# Design review: a minibinder against D-arabinono-1,4-lactone oxidase

A tryptophan on a target strand sat in the middle of this site, flanked by a helix and several polar loops. The target was the FAD-binding PCMH-type domain of D-arabinono-1,4-lactone oxidase from Candida glabrata, and the binder was a 70-residue miniprotein. Every structure and outcome here was computed, and nothing was measured experimentally.

Target sequence: IYSSRPEWYFQPSSVDEVVEIVKAAKLKNKTIVTVGSGHSPSNMCVTDEWMMNLDKMNKLLDFVENEDKTYADVTIQGGTRLYKIHKILREKGYAMQSLGSISEQSIGGIISTGTHGSSPFHGLVSSTIVNLTVVNGKGEVLFLDEKSNPEVFRAATLSLGKIGIIVGATVRVVPA

Starting binder: MEYVVVEIDGKRVLMGIDIPEEEDYVVLIFYKGDDADIEPEEEDILLTVFIPKEEYSPELIRKIYHTFFN

Folding the sequences together gives this model.
Amino acid sequence: IYSSRPEWYFQPSSVDEVVEIVKAAKLKNKTIVTVGSGHSPSNMCVTDEWMMNLDKMNKLLDFVENEDKTYADVTIQGGTRLYKIHKILREKGYAMQSLGSISEQSIGGIISTGTHGSSPFHGLVSSTIVNLTVVNGKGEVLFLDEKSNPEVFRAATLSLGKIGIIVGATVRVVPA
Amino acid sequence: MEYVVVEIDGKRVLMGIDIPEEEDYVVLIFYKGDDADIEPEEEDILLTVFIPKEEYSPELIRKIYHTFFN
């Protein structure tokens, strides 16, 4: 039995740190594997690659209700787990539209993996995404929404991380 | 976490090092600043990296430093 050992395993706490890791990986011709919440560097396939988890990037950055309070836009870092988002929103009287029982995943992980591509849950999550903040393979920070570049934005909301590392998202939520 | 200042290429580098007894990894944190007597803040973090205990060495620390900071 082989255990997976990345050369280096990173846990960035800021977008600047993600940018520096991506830039260094590009210079060293390293692939970065983004791993799921709460995972340690053990029990993975053997690799010479780099690994990263976003567990320290887990803050709610903004919460903005519309004038009539029929919805709110919540901005969260990409490593924030869904159960935590649900807890915060419930305290505010809001809910995300039907994410089901996938509470251990982070918002960035759900968007990136397309794990529920044909599922109503994925469709609901994708349609409620207002904007994304992505660090691409060059280490550039991109702010994506439907208005600025609809094709890239749609690709990012449906892609399995091919656009880059999702470090933040704004999601539209409704009264519970 | 133990805070230390390491000299790399004549530069004073503030680091945090954590070697959990029951884990197989070491945690290295590179910080802004040069004073180990002042506990650094989260905003001072430049890089957090985990490496295998059996590979932990001054040589590896230098390699990581040069990869990210010259």

At the start, the binder's fourth strand paired with the target through backbone hydrogen bonds, from T48 to target Q11 and from F50 to target Y9. The binder's helix laid L60, K63, I64, T67 and F68 against that tryptophan, W8.

## The binder's loops

Trial 1 combined D24N and E42A. D24 had formed a salt bridge with target R5, while E42 had only grazed target S13 and K59. The pair was predicted to be harmless, ranking about level with the start, and was not kept. N24 rested against target S42, and A42 had no lasting contact, suggesting that this salt bridge was dispensable in the starting design.

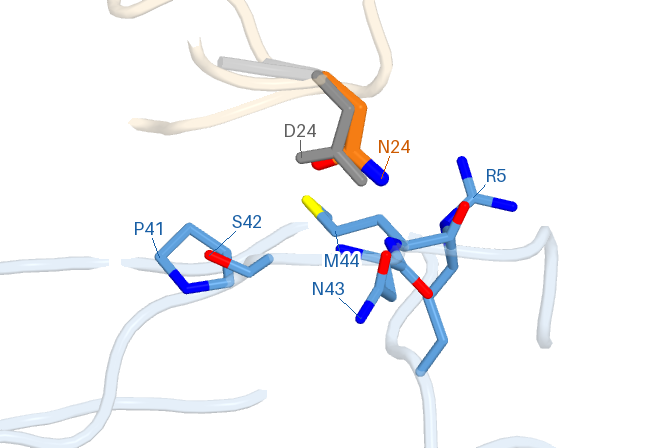
D24N near target R5, P41 and S42, with the old side chain gray, the new one orange and target residues blue. Only one of the repeated predictions is pictured each time, with dashes for its possible hydrogen bonds; the description keeps to bonds found in a majority of the models.

Trial 2 made three loop mutations, A36P, I38V and I45V. Of the old residues, only I45 had reached the target, brushing S13 and E17. The variant ranked higher and became the current lead. V45 kept the same light touch, while P36 and V38 made no stable contact, so the interface did not explain the gain. Proline may have stiffened the loop, but it was never tested alone.

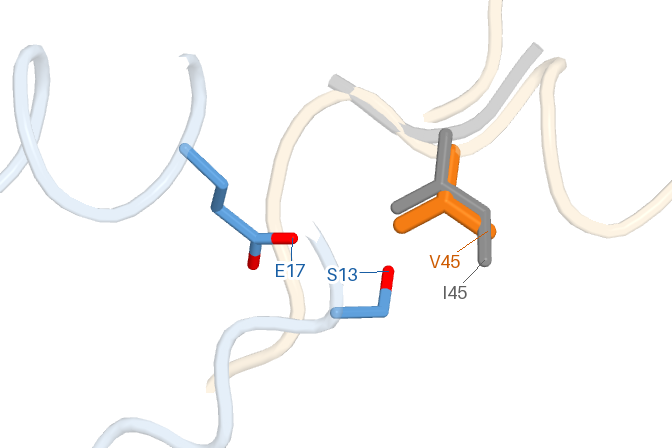
I45V beside target S13 and E17.

## The pairing strand and its neighbours

Trial 3 introduced E42R, L47F and I51V. In the current lead, E42 formed a salt bridge with target K59, L47 nestled against target F10 and I21, and I51 skimmed target E7 and W8. This design ranked far lower, and it could not be placed reliably on the target. Repulsion between arginine and lysine, or crowding by the phenylalanine, could have been responsible.

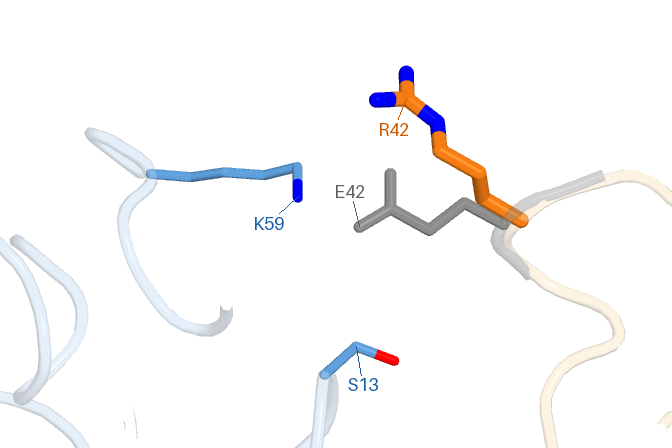
E42R overlaid on the earlier pose, with target S13 and K59.

In trial 4, Y25L replaced a third-strand tyrosine that lay against target P41, and L46I altered a residue just within reach of target E17. Together they were predicted to be harmful. The binder adopted another pose, with L25 against target I102 and I46 lacking a regular partner. Aromatic rings stack well on proline, so the tyrosine may have helped to orient the binder.

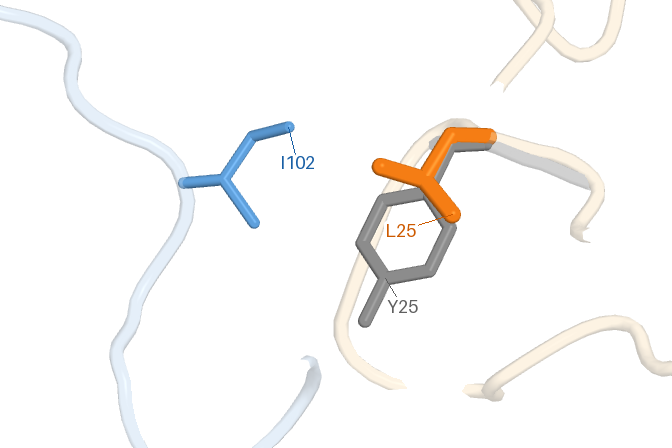
Y25L with target I102, the old binder overlaid on the variant's pose.

Trial 5 paired V45Q with L47N. V45 had sat at the fringe of target S13 and E17, and L47 had covered target F10 and I21. The result ranked far below the current lead. The binder moved, bringing Q45 close to target H116 and letting N47 hydrogen-bond to the backbone of target K162. A polar amide was probably a poor substitute for leucine on the original hydrophobic patch.

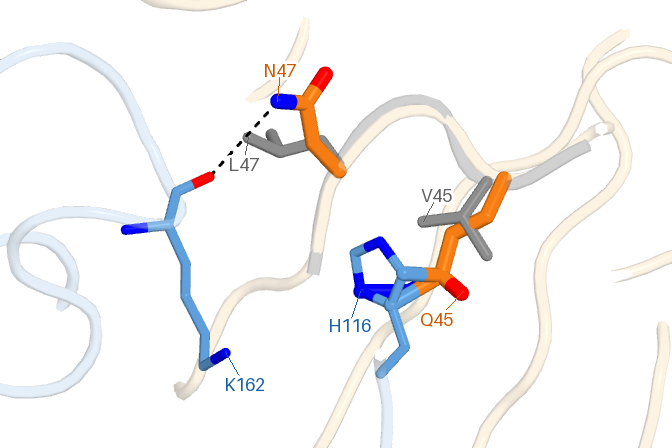
L47N and V45Q with target H116 and K162, the old binder overlaid on the variant's pose.

## The helix and strand around target W8

Trial 6 brought together D24N, L60F and F68R. In the current lead, D24 touched target S42 and hydrogen-bonded to the backbone of target N43, while L60 grazed target W8. F68 lay among target W8, F10, E20, I21, A24 and W50. The combination was predicted to be very harmful. In a changed pose, R68 hydrogen-bonded to target S103, F60 brushed target S101, and N24 had no consistent partner. The likeliest cause was placing a charge in a largely hydrophobic pocket.

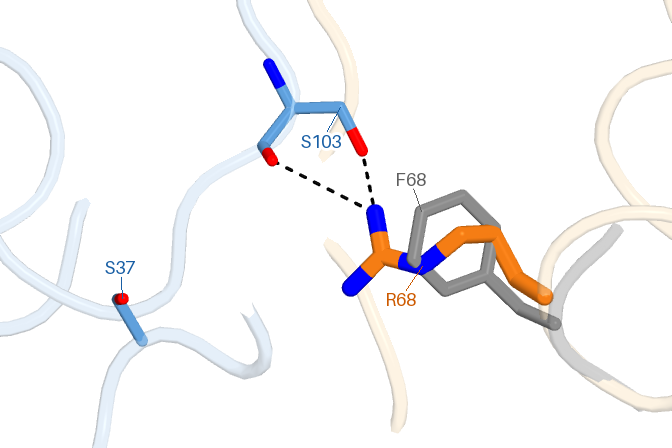
F68R with target S37 and S103, the old binder overlaid on the variant's pose.

Trial 7 tested E42G, T48F and T67M. E42 had paired with target K59, T48 had hydrogen-bonded through its backbone to target Q11 and E17, and T67 had leaned on target W8 and K28. The variant ranked much lower, with no dependable pose. Bulky replacements may not have fitted where the threonines sat, and glycine also removed a charge and could have loosened the loop.

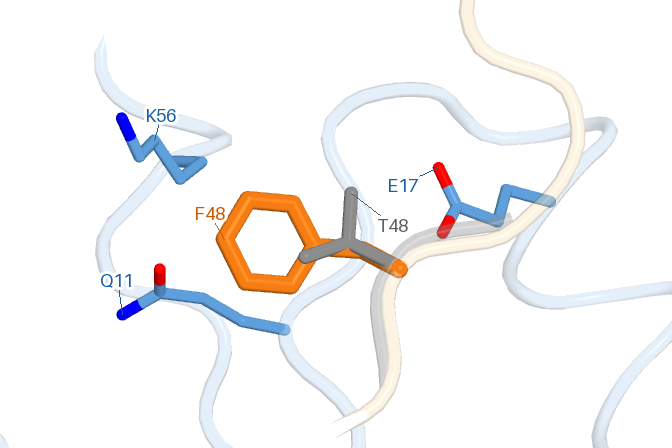
T48F overlaid on the earlier pose, with target Q11, E17 and K56.

Trial 8 changed two helix residues through I64V and F68L. Both had pressed against target W8, and F68 had also filled the adjoining pocket. These mutations were predicted to be strongly harmful, and the binder's placement became uncertain. Both new side chains were hydrophobic but smaller, which suggested that this surface needed volume and shape as well as nonpolar character.

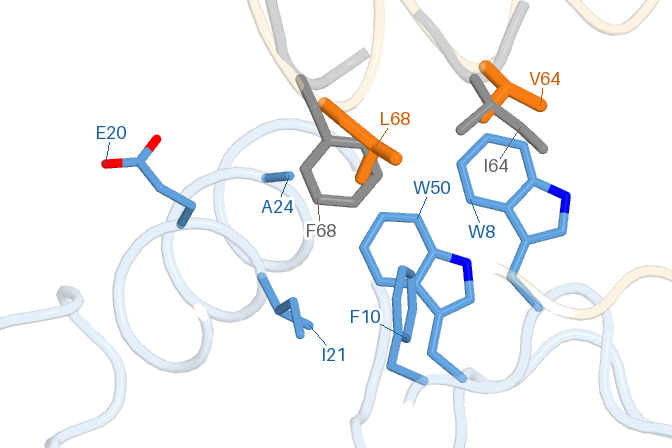
F68L and I64V with target W8, F10, I21, A24 and W50.

In trial 9, the mutations were L47M, V49L and T67S. L47 had contacted target F10 and I21, V49 target W8 and F10, and T67 target W8 and K28. The design ranked far lower and yielded no trustworthy pose. Conservative substitutions could still have upset a close fit: leucine is larger than valine and less inclined to form strands, while serine lacks threonine's methyl group.

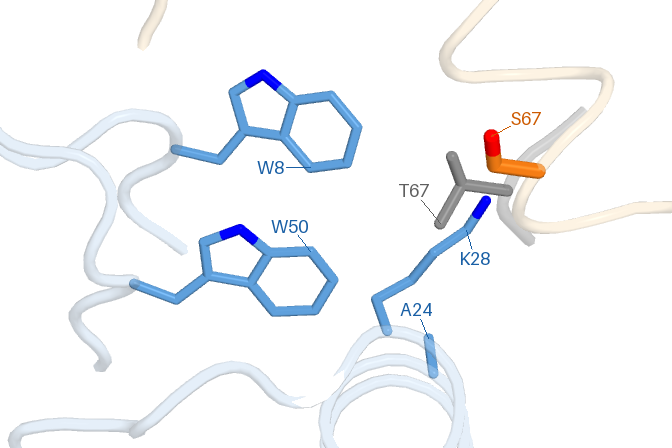
T67S overlaid on the earlier pose, with target W8, A24, K28 and W50.

Trial 10 combined E23T, at a loop residue hydrogen-bonded to target S42, with T67D, at the helix position against target W8 and K28. The pair was predicted to be highly harmful. T23 lost the hydrogen bond, while D67 gained a salt bridge with target K28 but no longer lay against W8. The new charge pair apparently did not make up for what was lost, though either mutation could have dominated.

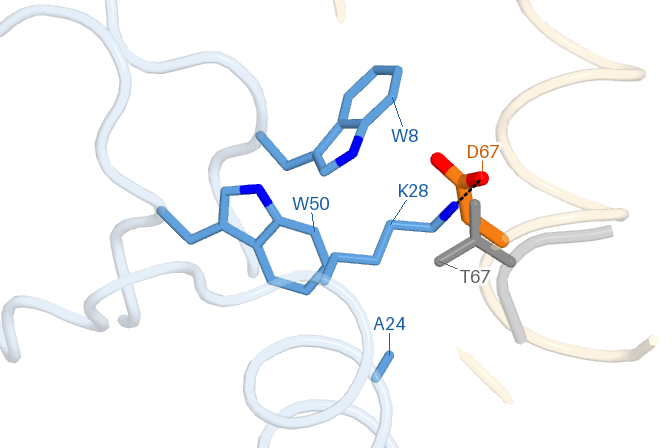
T67D beside target W8, A24, K28 and W50.

## The side chains of the fourth strand

Trial 11 made E42A, L47A and F50L. E42 had paired with target K59, L47 had covered target F10 and I21, and the F50 ring had rested on target Y9, Q11 and P41. Against the current lead, this variant ranked far lower. No clear pose emerged. Since E42A had been tolerated in trial 1, the loss of hydrophobic bulk along the strand was the more plausible cause.

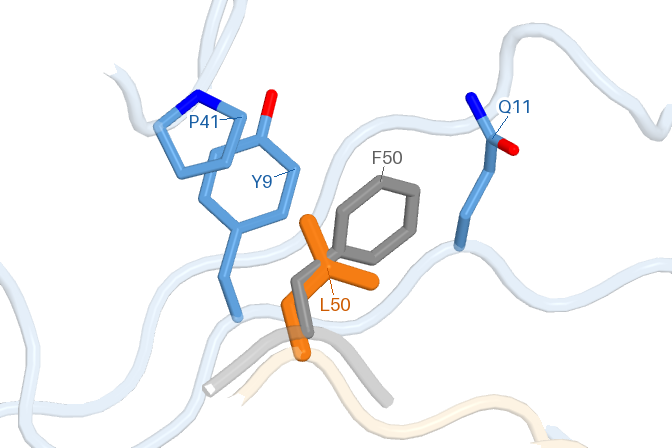
F50L overlaid on the earlier pose, with target Y9, Q11 and P41.

Trial 12 placed rings at two positions with L47H and I64F, where leucine had met target F10 and I21 and isoleucine had met target W8. The change was predicted to be severely harmful, leaving the docking unresolved. Histidine may have been too polar, or phenylalanine too large. Every design that replaced L47 ranked far lower, although each also carried other mutations.

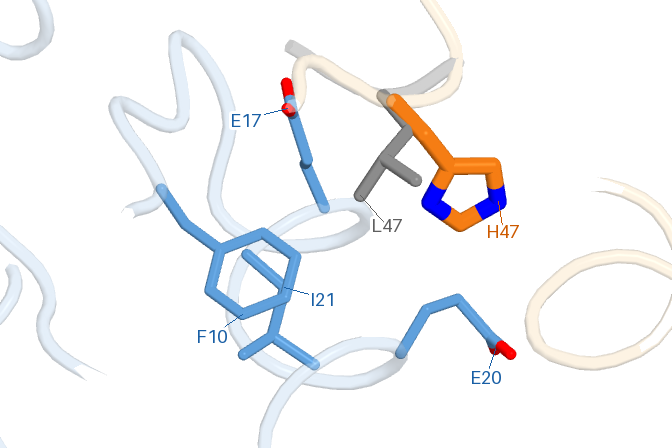
L47H overlaid on the earlier pose, with target F10, E17, E20 and I21.

Trial 13 joined V27K to I51V. V27, on the third strand, had no persistent target contact, and I51 only skimmed target E7 and W8. The design ranked far higher and became the current lead. K27 likewise had no persistent contact and V51 kept the same faint ones, so the contacts offered no explanation. An effect on the binder's own sheet was possible, but neither mutation could be credited separately.

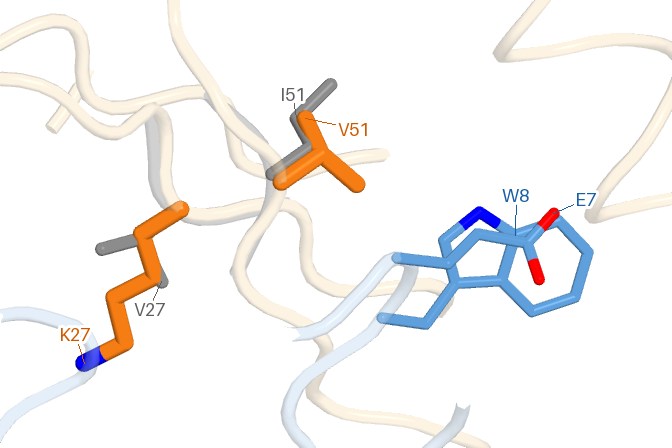
I51V and V27K, shown with target E7 and W8.

Trial 14 applied E2K, F50L and the reversion V51I. E2 had no regular target partner, F50 lay on target Y9, Q11 and P41, and V51 brushed target E7 and W8. The variant ranked far below the current lead. L50 preserved the backbone hydrogen bond and the packing with target Y9 and P41, but lost Q11. I51 grazed target W8, and K2 found no partner. Reduced coverage by leucine was a plausible cause, but the reversion may also have undone part of the previous gain.

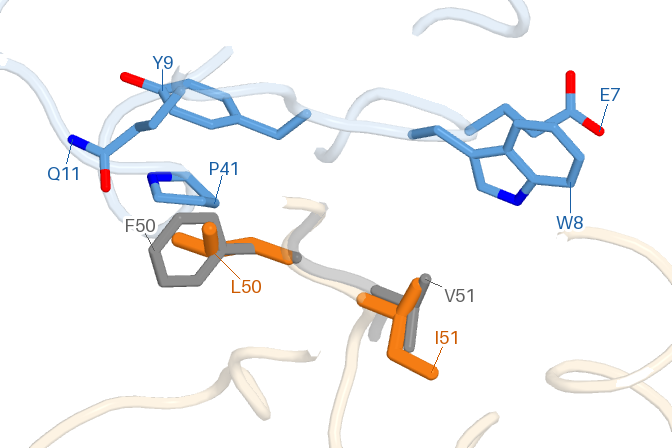
F50L and V51I with target E7, W8, Y9, Q11 and P41.

## The C-terminal turn of the helix

Trial 15 coupled D24N with F68M. In the current lead, D24 formed a salt bridge with target R5, and F68 occupied the pocket beside target W8. The mutations were predicted to be very harmful. N24 only brushed target R5, P41 and S42. M68 still reached target F10, I21, A24 and W50, but lost W8 and E20. D24N had been tolerated in trial 1, albeit in another background, so the missing aromatic ring was the stronger suspect.

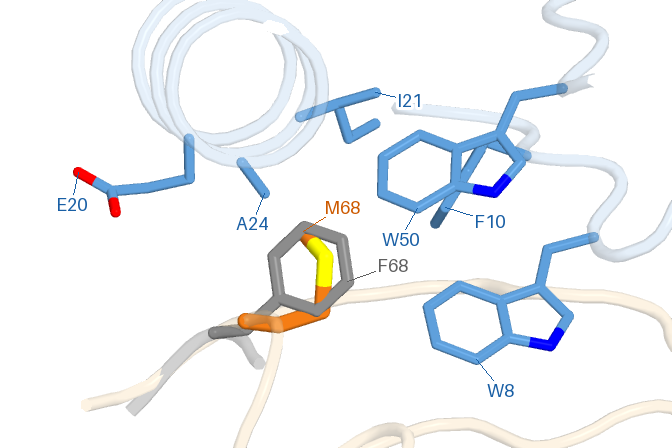
F68M among target W8, F10, E20, I21, A24 and W50.

Trial 16 introduced V51Y and T67D. V51 had lightly touched target E7 and W8, and T67 had rested on target W8 and K28. This design ranked much lower, and no pose could be assigned with confidence. As in trial 10, aspartate may have been unwelcome beside the tryptophan, and tyrosine could also have crowded the strand.

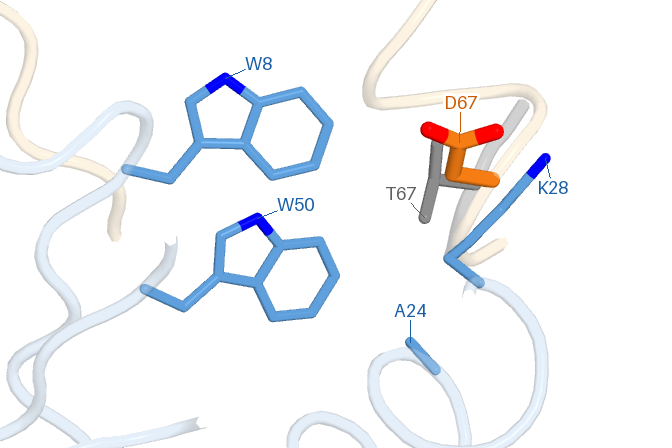
T67D overlaid on the earlier pose, with target W8, A24, K28 and W50.

## The whole interface

The best design came from trial 13 and carried V27K, A36P, I38V, I45V and I51V. It ranked far higher than the start, and its interface was predicted with confidence.

Final binder: MEYVVVEIDGKRVLMGIDIPEEEDYVKLIFYKGDDPDVEPEEEDVLLTVFVPKEEYSPELIRKIYHTFFN

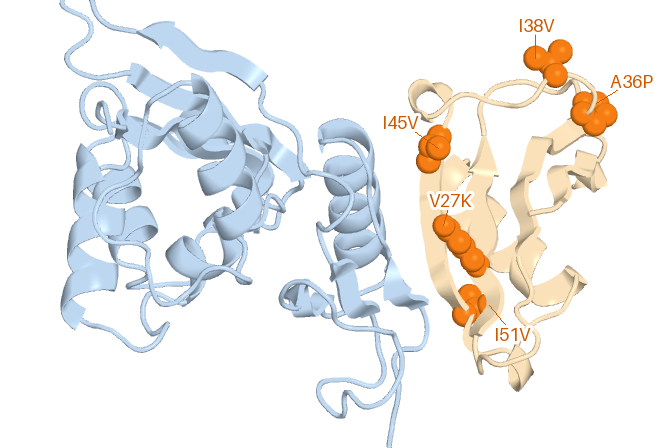
The final complex, with the target pale blue, the binder pale orange and side chains that differ from the start as orange spheres.

The predictions favored a binder strand paired with target Y9 and Q11 through F50 and T48, next to a helix covering target W8. They favored phenylalanine at binder position 68 for the hydrophobic pocket, leucine at 47 over target F10 and I21, and aromatic rings at 25 and 50 near target P41. Compact, branched V49, I64 and T67 fitted around the tryptophan. At the rim, binder D24 and E54 paired with target R5, E42 with target K59, and K63 with target E7, although the starting design tolerated losing the charges at 24 and 42.

Because mutations always came in groups, these preferences remained inferences. The predictions argued against polar or charged residues at binder positions 47 and 68, aspartate at 67, and shrinking or enlarging the central hydrophobic side chains. Both gains came from leaving that core intact and changing residues with little or no target contact.